Side-chain replacements in a minibinder against a nucleoside 2-deoxyribosyltransferase-like protein

The target is a nucleoside 2-deoxyribosyltransferase-like protein from Flavobacteriaceae.

Target sequence: MIYTSTNKLPKKEKGKEYFFLAGSIDYHLQSNWRQEIINKTGSSVHFFDPTRIDHNELSNFKMKEHIKWELDALHISDKIILNFLPNAKSPISLVELGMYVSTSKLIVICPNEFYQSRYIKVLCNKHKTSIFNTINQAVQYLSENYETYN

Starting minibinder: QEEEEEEEIVYEFFLFAREMERKFDKILNELYKAGLLNEEEVKKYEEEFNDYMQKLGFSFFMAVASGNKSFSDFDFSFFDLFDEFLDFLRNRR

The two are predicted to dock like this:
């Protein structure tokens, strides 16, 4: 199941994991990296997708609801997949890194081309947070750590 | 209690960041359409804004990671200067 901010947050199903798909959007040439992760991850996982097509058109009230949904979804998620795009600047993604870098639930994807990649890699290594250069590496790690129990 | 304080501070930063992006885009487009900025100036201000926002995000990330969760410790001076500059241009019409 894929949950967006237009859905109420679920009561989590027993035996299912919930992955939050954090990261930047390249509005000019979107690779749809969230769909790539969803397609490559097994059907036993639910997703939180914080993206909205209409985000520039939200009323102030709707924007506040959207941000509260994001923070609540981050909190209840079992894993947070944080993807840094090489051509996007992401102040919100950096704050998400800071909130969760010392936790066991953060998984970082940071390519060498991202301008702060060296700092992020040192930080993740210090906190023993999983960090990968590519989506395929992160997905392989995830499938080895959660699908083997079926 | 500590989780509620962290959530409130992060909520305020996310709201601030999205509202600044919307305000900046609207104002920059209005000035360009009015002929007060050319394409080169638009790209320059877009780059300056993105650099400021990224530095602000990094400073806030460092504060959250270290447990310091007060907005009073952050430098918002770019936003104040940008508002003053916009007022200056509007008053020249």
């Amino acid at each position: 199941m894929i949950y967006t901010s237009t859905n109420k947050l679920p009561k989590k199903e027993k035996g299912k994991e919930y992955f939050f798909l954090a990261g930047s959007i390249d509005y000019h040439l979107q690779s749809n990296w969230r769909q790539e992760i969803i397609n490559k991850t097994g059907s036993s996982v639910h997703f939180f997708d914080p993206t909205r097509i209409d985000h520039n058109e939200l009323s102030n009230f709707k924007m506040k609801e959207h941000i509260k949904w994001e923070l609540d979804a981050l909190h209840i998620s079992d894993k947070i997949i944080l993807n840094f795009l090489p051509n996007a600047k992401s102040p919100i993604s950096l704050v998400e890194l800071g909130m969760y870098v010392s936790t066991s639930k953060l998984i970082v994807i940071c390519p060498n081309e991202f301008y702060q990649s060296r700092y992020i890699k040192v930080l993740c290594n210090k906190h023993k947070t999983s960090i990968f250069n590519t989506i395929n590496q992160a997905v392989q790690y995830l499938s080895e750590n959660y699908e083997t129990y079926n | 209690q500590e989780e509620e304080e962290e959530e409130e501070i992060v909520y305020e930063f996310f709201l601030f960041a999205r509202e600044m992006e919307r305000k900046f885009d609207k104002i920059l487009n209005e000035l360009y359409k009015a002929g007060l900025l050319n394409e080169e100036e638009v790209k320059k201000y877009e780059e300056e804004f993105n650099d400021y926002m990224q530095k602000l995000g990094f400073s806030f990330f460092m504060a959250v990671a270290s447990g310091n969760k007060s907005f009073s410790d952050f430098d918002f001076s770019f936003f104040d200067l940008f508002d003053e500059f916009l007022d200056f241009l509007r008053n020249r019409r």

All structures and binding effects here come from computation rather than measurement.

Design 1. In the binder's second helix, Phe61 packs against target Gly98, Tyr119 and Leu123. Is Phe61Lys likely to reinforce the interaction?

Result: No, likely undermined. The binder has no reliable predicted pose. This largely nonpolar patch probably offers lysine's charge little compensation for leaving water. The starting design remains the best so far.

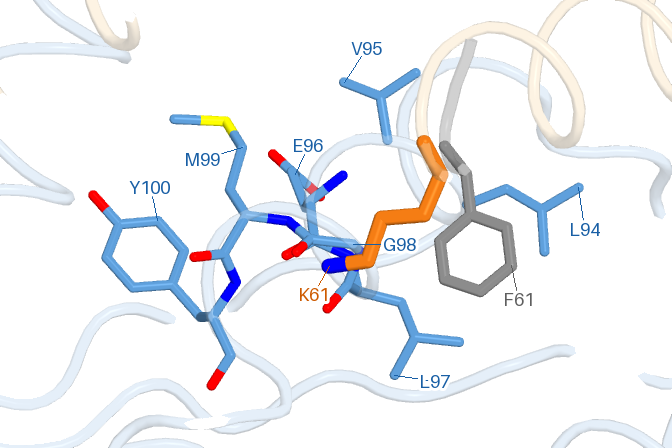
Phe61Lys, overlaid on the starting pose near target Leu94 to Tyr100, with the old side chain gray, the new one orange and target residues blue. Dashes in these pictures mark polar contacts in a single prediction; the text goes by what most predictions agree on, which may be fewer bonds.

Design 2. First-helix Leu15 rests on target Lys64 and Ile67. Second-helix Gln54 touches target Lys89, Leu94 and Tyr115, and hydrogen-bonds to Tyr115 and the Ser90 backbone. Do Leu15Asn and Gln54Asp push predicted affinity up or down?

Result: Down, and the pair is dropped. The model cannot place the binder with confidence. Asparagine may cover Ile67 poorly, or aspartate may bring a charge too near Leu94, but the effects cannot be separated.

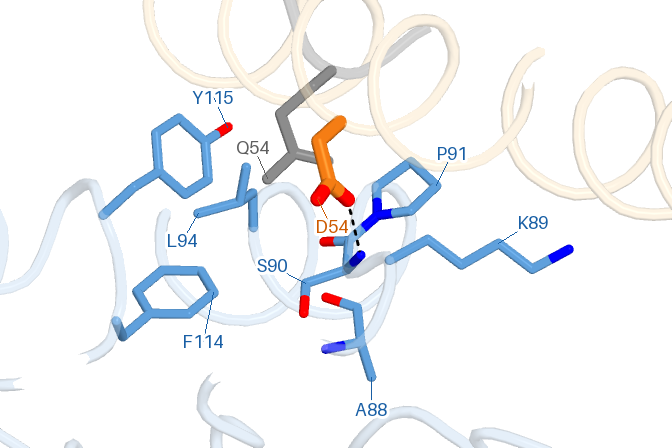
Gln54Asp near target Lys89, Ser90, Leu94 and Tyr115.

Design 3. First-helix Arg22 hydrogen-bonds to the backbone of target Leu58, and second-helix Phe60 packs on target Val95. What effect do Arg22Asp and Phe60Leu have on computed affinity?

Result: Predicted affinity decreases, and neither is kept. With no dependable pose, the cause is uncertain. Leucine stays hydrophobic, whereas aspartate reverses the charge and cannot donate a hydrogen bond to the target's loop, making it the likelier suspect.

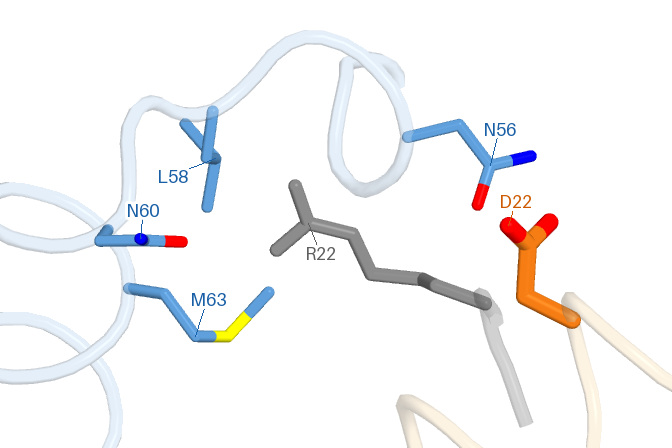
Arg22Asp near target Asn56, Leu58, Asn60 and Met63.

Design 4. First-helix Glu3 has no lasting target contact, while second-helix Gly57 grazes target Pro91, Leu94 and Val95. Are Glu3Leu and Gly57Lys likely to strengthen the interaction?

Result: No, likely weakened, so both are discarded. No convincing complex emerges. Glycine may let the helix lie close to a nonpolar surface with little room for lysine, though Glu3Leu could also contribute.

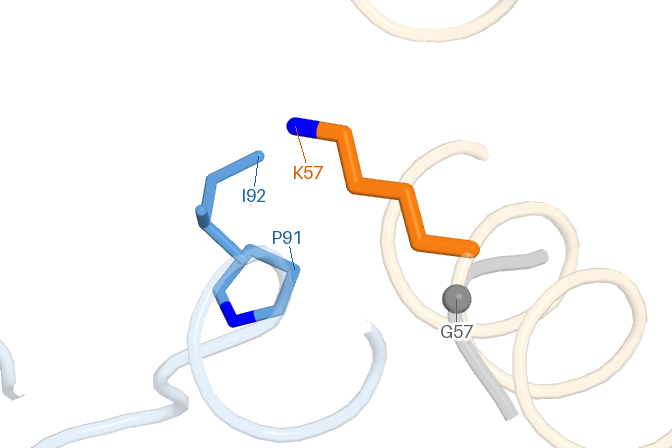
Gly57Lys near target Pro91 and Ile92.

Design 5. First-helix Phe14 lies against target Ile67, Leu71, Ile92, Val95 and Glu96, and Phe61 against target Gly98, Tyr119 and Leu123. Which way do Phe14Arg and Phe61Met move predicted affinity?

Result: Neither direction, it seems, and the starting design stays. Arg14 gives up target Leu71 and Val95 but forms salt bridges with Glu70 and Glu96. Met61 packs on target Leu94, Leu97 and Tyr119. The neighboring acids may compensate for arginine's charge, or one replacement may mask the other.

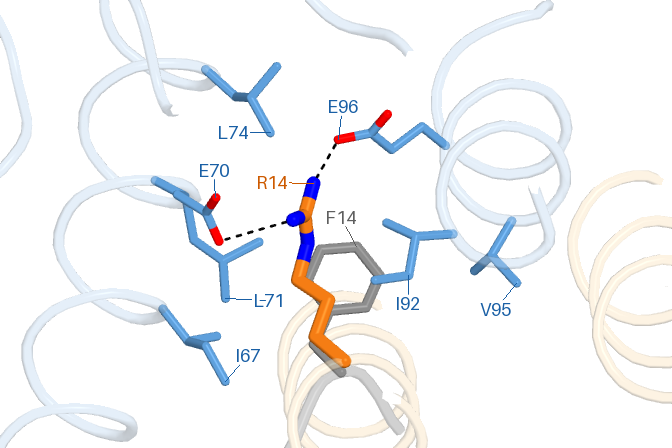
Phe14Arg among target Ile67, Glu70, Leu71, Ile92, Val95 and Glu96.

Design 6. Binder Gln54 packs on target Lys89, Leu94 and Tyr115, with hydrogen bonds to Ser90 and Tyr115. Evaluate the effect of Gln54Gly on computed affinity.

Result: Predicted affinity increases greatly, making this the best design so far. Gly54 only brushes target Lys89 and Tyr115. Elsewhere, binder Val64 gains contact with target Gly98 and binder Arg18 hydrogen-bonds to target His66, while binder Asn50 and Met53 lose packing. Removing the side chain may let the helix settle better, which would mean that glutamine cost more than its hydrogen bonds returned. Gly54 is carried forward.

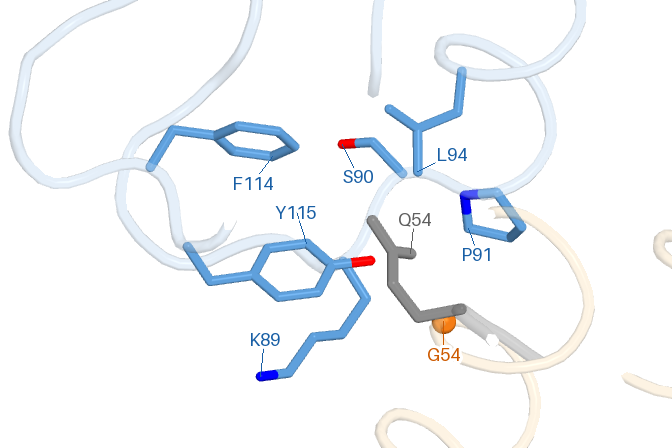
Gln54Gly near target Lys89, Ser90, Leu94 and Tyr115.

Design 7. First-helix Tyr11 lies along a target helix, touching Lys64, Ile67, Lys68 and Leu71. Is Tyr11Phe likely to reinforce the interaction?

Result: No, likely left as is, so Tyr11 stays. Phenylalanine touches the same residues, suggesting that the ring does the packing and the hydroxyl adds little.

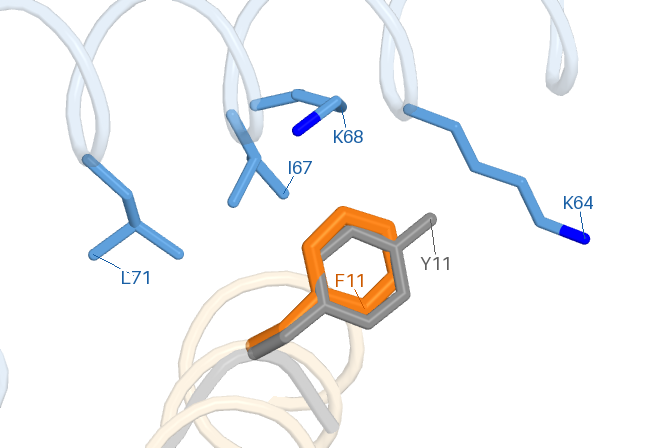
Tyr11Phe against target Lys64, Ile67, Lys68 and Leu71.

Design 8. First-helix Val10 contacts target Val95 and Met99. Does Val10Ile raise or lower predicted affinity?

Result: Neither, apparently, and Val10 is retained. Ile10 packs on Met99 but no longer on Val95. Both side chains are branched and nonpolar, and the extra carbon seems to add nothing useful.

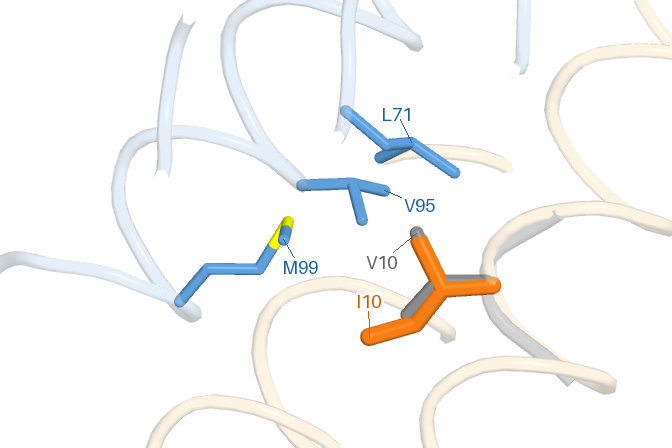
Val10Ile near target Leu71, Val95 and Met99.

Design 9. First-helix Glu19 makes only glancing contact with target Asn60. In the best design so far, Phe61 packs on target Leu94, Leu97, Gly98, Tyr119 and Leu123. How do Glu19Met and Phe61Met affect computed affinity?

Result: Predicted affinity increases, and both replacements join Gly54 in the best design so far. Met19 still only skims Asn60, and Met61 keeps Leu94, Leu97 and Tyr119. Binder Met53 regains target Pro91, while binder Arg18 loses target His66 and binder Phe58 loses target Leu94. A flexible hydrophobic chain at 61 may fit better, or removing the charge at 19 may help. Neither is tested alone, and Met61 brought no net gain alongside Arg14.

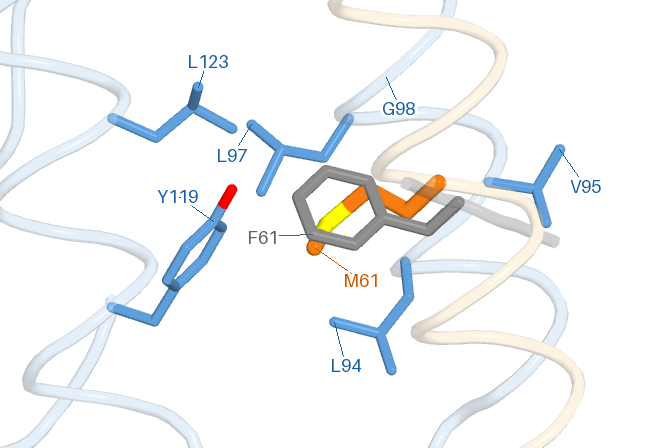
Phe61Met among target Leu94, Leu97, Gly98, Tyr119 and Leu123.

Design 10. First-helix Asp25 has no persistent contact with the target. Is Asp25Gln likely to strengthen the interaction?

Result: No, likely unchanged, and it is not adopted. Gln25 also stays clear of the target, which probably explains why losing the charge matters little.

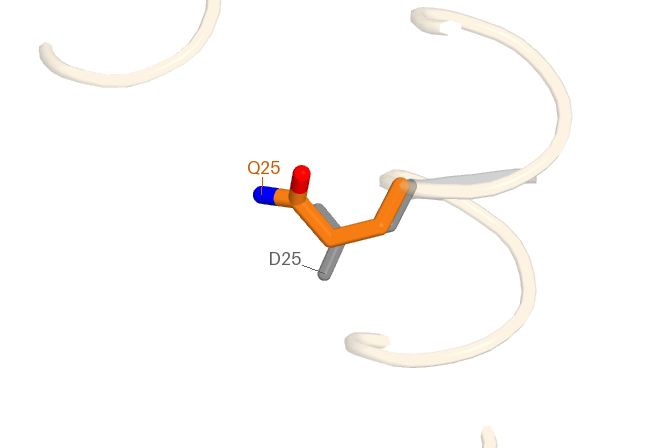
Asp25Gln, with no target residue close enough to draw.

Design 11. Binder Val10 touches target Val95 and Met99, and second-helix Asn50 just reaches target Lys89. Do Val10Ile and Asn50Asp push predicted affinity up or down?

Result: Neither direction, it seems, so the best design so far stands. Ile10 keeps both of valine's partners this time. Asp50 forms no salt bridge with Lys89, perhaps because it sits too far toward the rim.

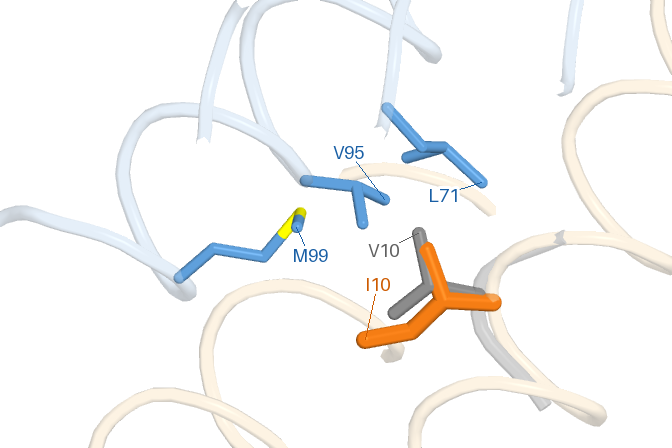
Val10Ile beside target Leu71, Val95 and Met99.

Design 12. Binder Phe60 rests on target Val95. Evaluate the effect of Phe60Val on computed affinity.

Result: No discernible effect is predicted, and Phe60 stays. Val60 still reaches Val95, so the ring appears dispensable. That tolerance adds to the suspicion that Arg22Asp, rather than Phe60Leu, caused the loss in design 3.

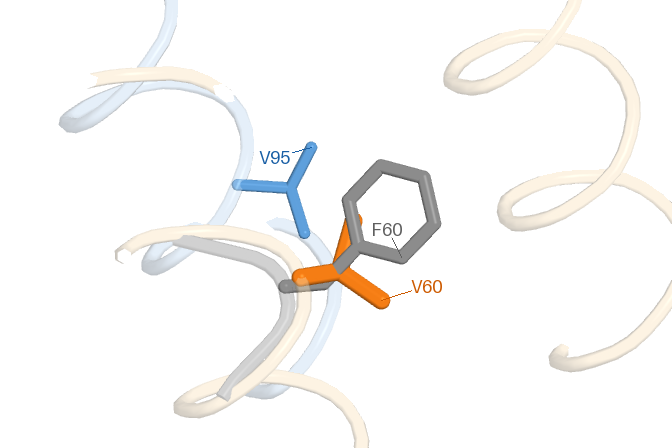
Phe60Val beside target Val95.

Design 13. First-helix Phe13 packs on target Pro91 and Val95, and second-helix Val64 on target Gly98 and Met99. Are Phe13Met and Val64Leu likely to reinforce the interaction?

Result: No, likely left as is, and neither is kept. Met13 loses Pro91, while Leu64 adds Val95. Binder Met61 gains target Gly98 and Leu123, but binder Ala65 loses Gly98. The nonpolar packing seems to be redistributed without improving.

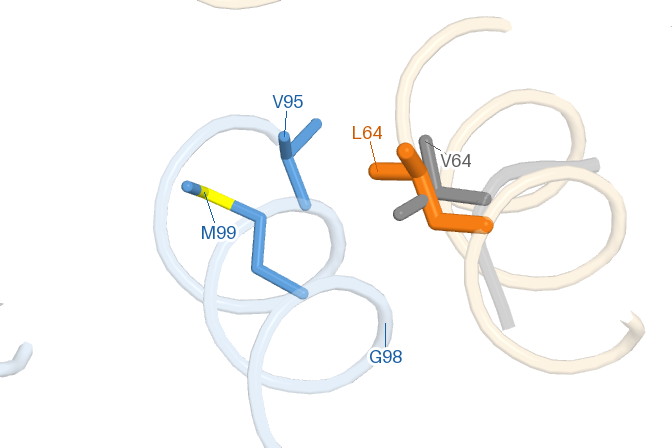
Val64Leu near target Val95, Gly98 and Met99.

Design 14. Binder Tyr11 contacts target Lys64, Ile67, Lys68 and Leu71, and binder Arg22 hydrogen-bonds to the target's Leu58 backbone. Which way do Tyr11Phe and Arg22Asn move predicted affinity?

Result: Neither way appreciably, so both are set aside. Phe11 preserves the ring's contacts. Asn22 hydrogen-bonds to the backbone of target His55 instead and packs on Asn56. This loop seems to accept a neutral hydrogen-bond donor in place of a positive one.

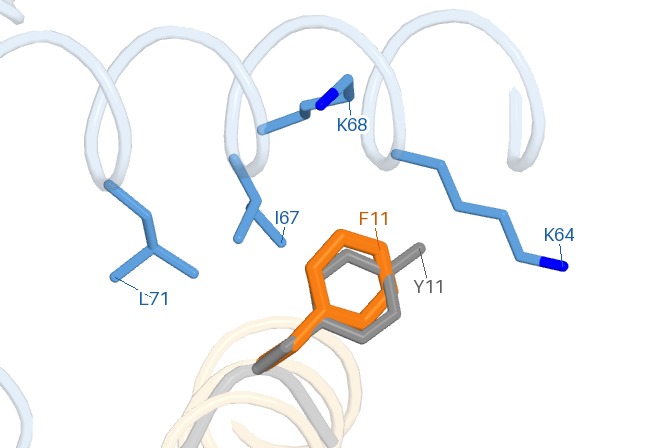
Tyr11Phe beside target Lys64, Ile67, Lys68 and Leu71.

Design 15. Second-helix Asp51 forms a salt bridge with target Lys89. What does Asp51Glu do to computed affinity?

Result: No clear change is predicted, and Asp51 remains. Glu51 keeps the salt bridge, probably because the flexible lysine can accommodate either length of acid.

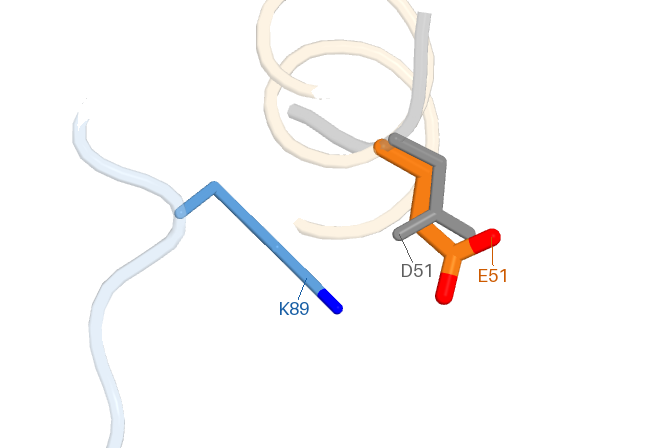
Asp51Glu with target Lys89.

Design 16. Binder Asp51 pairs with target Lys89, and binder Gly57 lightly touches target Pro91, Leu94 and Val95. Are Asp51Tyr and Gly57Thr likely to strengthen the interaction?

Result: No, likely undermined severely, and both are rejected. The model finds no trustworthy pose. Tyrosine cannot form the salt bridge, and branched threonine may crowd the target. Both designs that enlarge Gly57 fare worse, which suggests a tight fit, although each includes another replacement.

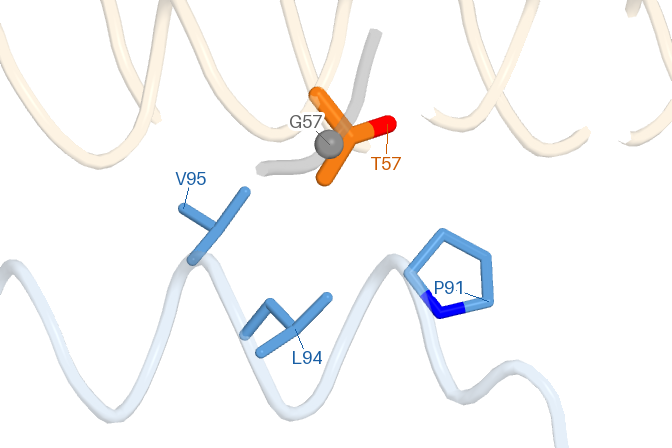
Gly57Thr near target Pro91, Leu94 and Val95.

Design 17. First-helix Glu7 sits near the like charge of target Asp72, while third-helix Asp83 has no regular target contact. Do Glu7Lys and Asp83Glu raise or lower predicted affinity?

Result: Neither, it seems, and the pair is not carried forward. Lys7 forms a salt bridge with Asp72 and packs on target Leu71, while Glu83 stays out of contact. Water may screen this charge pair enough that it contributes little.

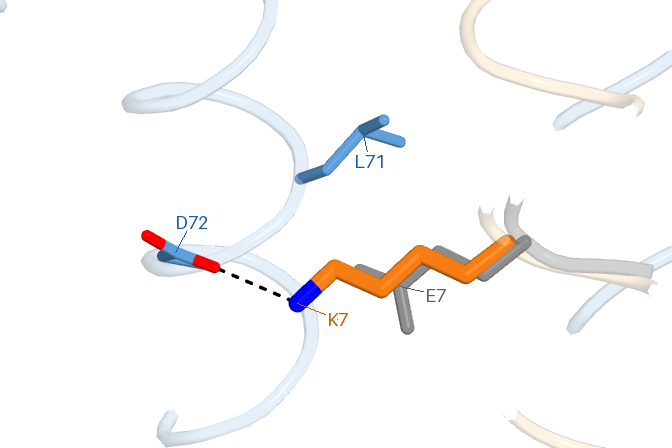
Glu7Lys near target Leu71 and Asp72.

Design 18. Binder Tyr11 packs on target Lys64, Ile67, Lys68 and Leu71, and binder Leu15 shares Lys64 and Ile67. Evaluate the effect of Tyr11Phe and Leu15Phe on computed affinity.

Result: No discernible effect is predicted, and neither is kept. Phe11 holds the same contacts, while Phe15 extends to target Asn60 and Met63. There is room for a ring, but the contacts do not explain why the wider coverage brings no gain.

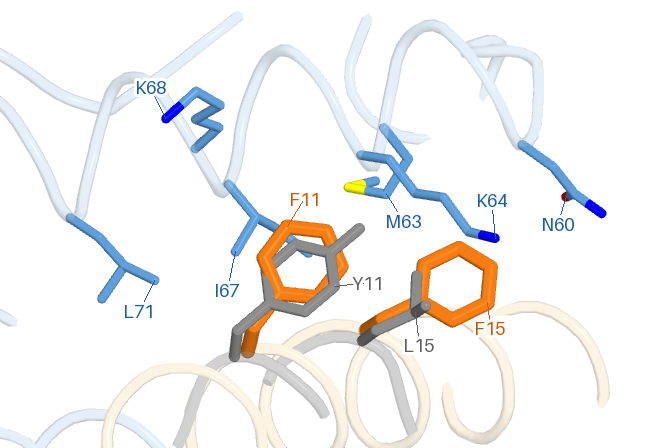
Tyr11Phe and Leu15Phe along target Asn60, Met63, Lys64, Ile67, Lys68 and Leu71.

The best design overall is design 9, carrying Glu19Met, Gln54Gly and Phe61Met. It is predicted to bind far better than the starting design, with a confidently modelled interface.

Final minibinder: QEEEEEEEIVYEFFLFARMMERKFDKILNELYKAGLLNEEEVKKYEEEFNDYMGKLGFSFMMAVASGNKSFSDFDFSFFDLFDEFLDFLRNRR

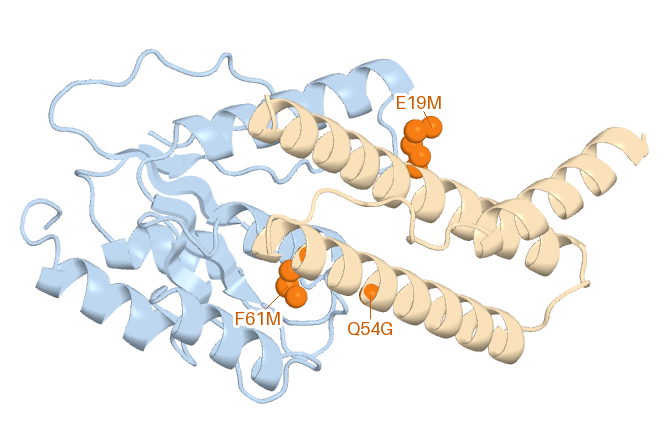
The final complex, with the target pale blue, the binder pale orange and the side chains that differ from the start as orange spheres.

Against this target, the predictions favor a mostly hydrophobic face built from two binder helices. On the first, an aromatic ring at 11 and nonpolar residues at 10, 13, 14, 15 and 17 cover target Ile67, Leu71, Pro91, Ile92, Val95 and Met99. On the second, Met53, Phe58, Phe60, Met61, Met62, Val64 and Ala65 cover the target surface from Pro91 to Met99 and around Tyr119. Position 61 suits an uncharged hydrophobic side chain, with methionine favored in combination with Met19 and Gly54.

Close approach seems especially important: glycine at 54 gives the largest predicted gain, and glycine at 57 is best left in place. The favored design also retains binder Arg18 against target Glu70, an acid at 51 against target Lys89, and a hydrogen-bond donor at 22 for the target's His55 to Leu58 loop.

The predictions argue against lysine at 61. Less certainly, because these come from paired replacements, they argue against larger residues at 57, aspartate at 22 or 54, asparagine at 15 and tyrosine at 51. Extra contacts or a new salt bridge do not by themselves raise predicted affinity.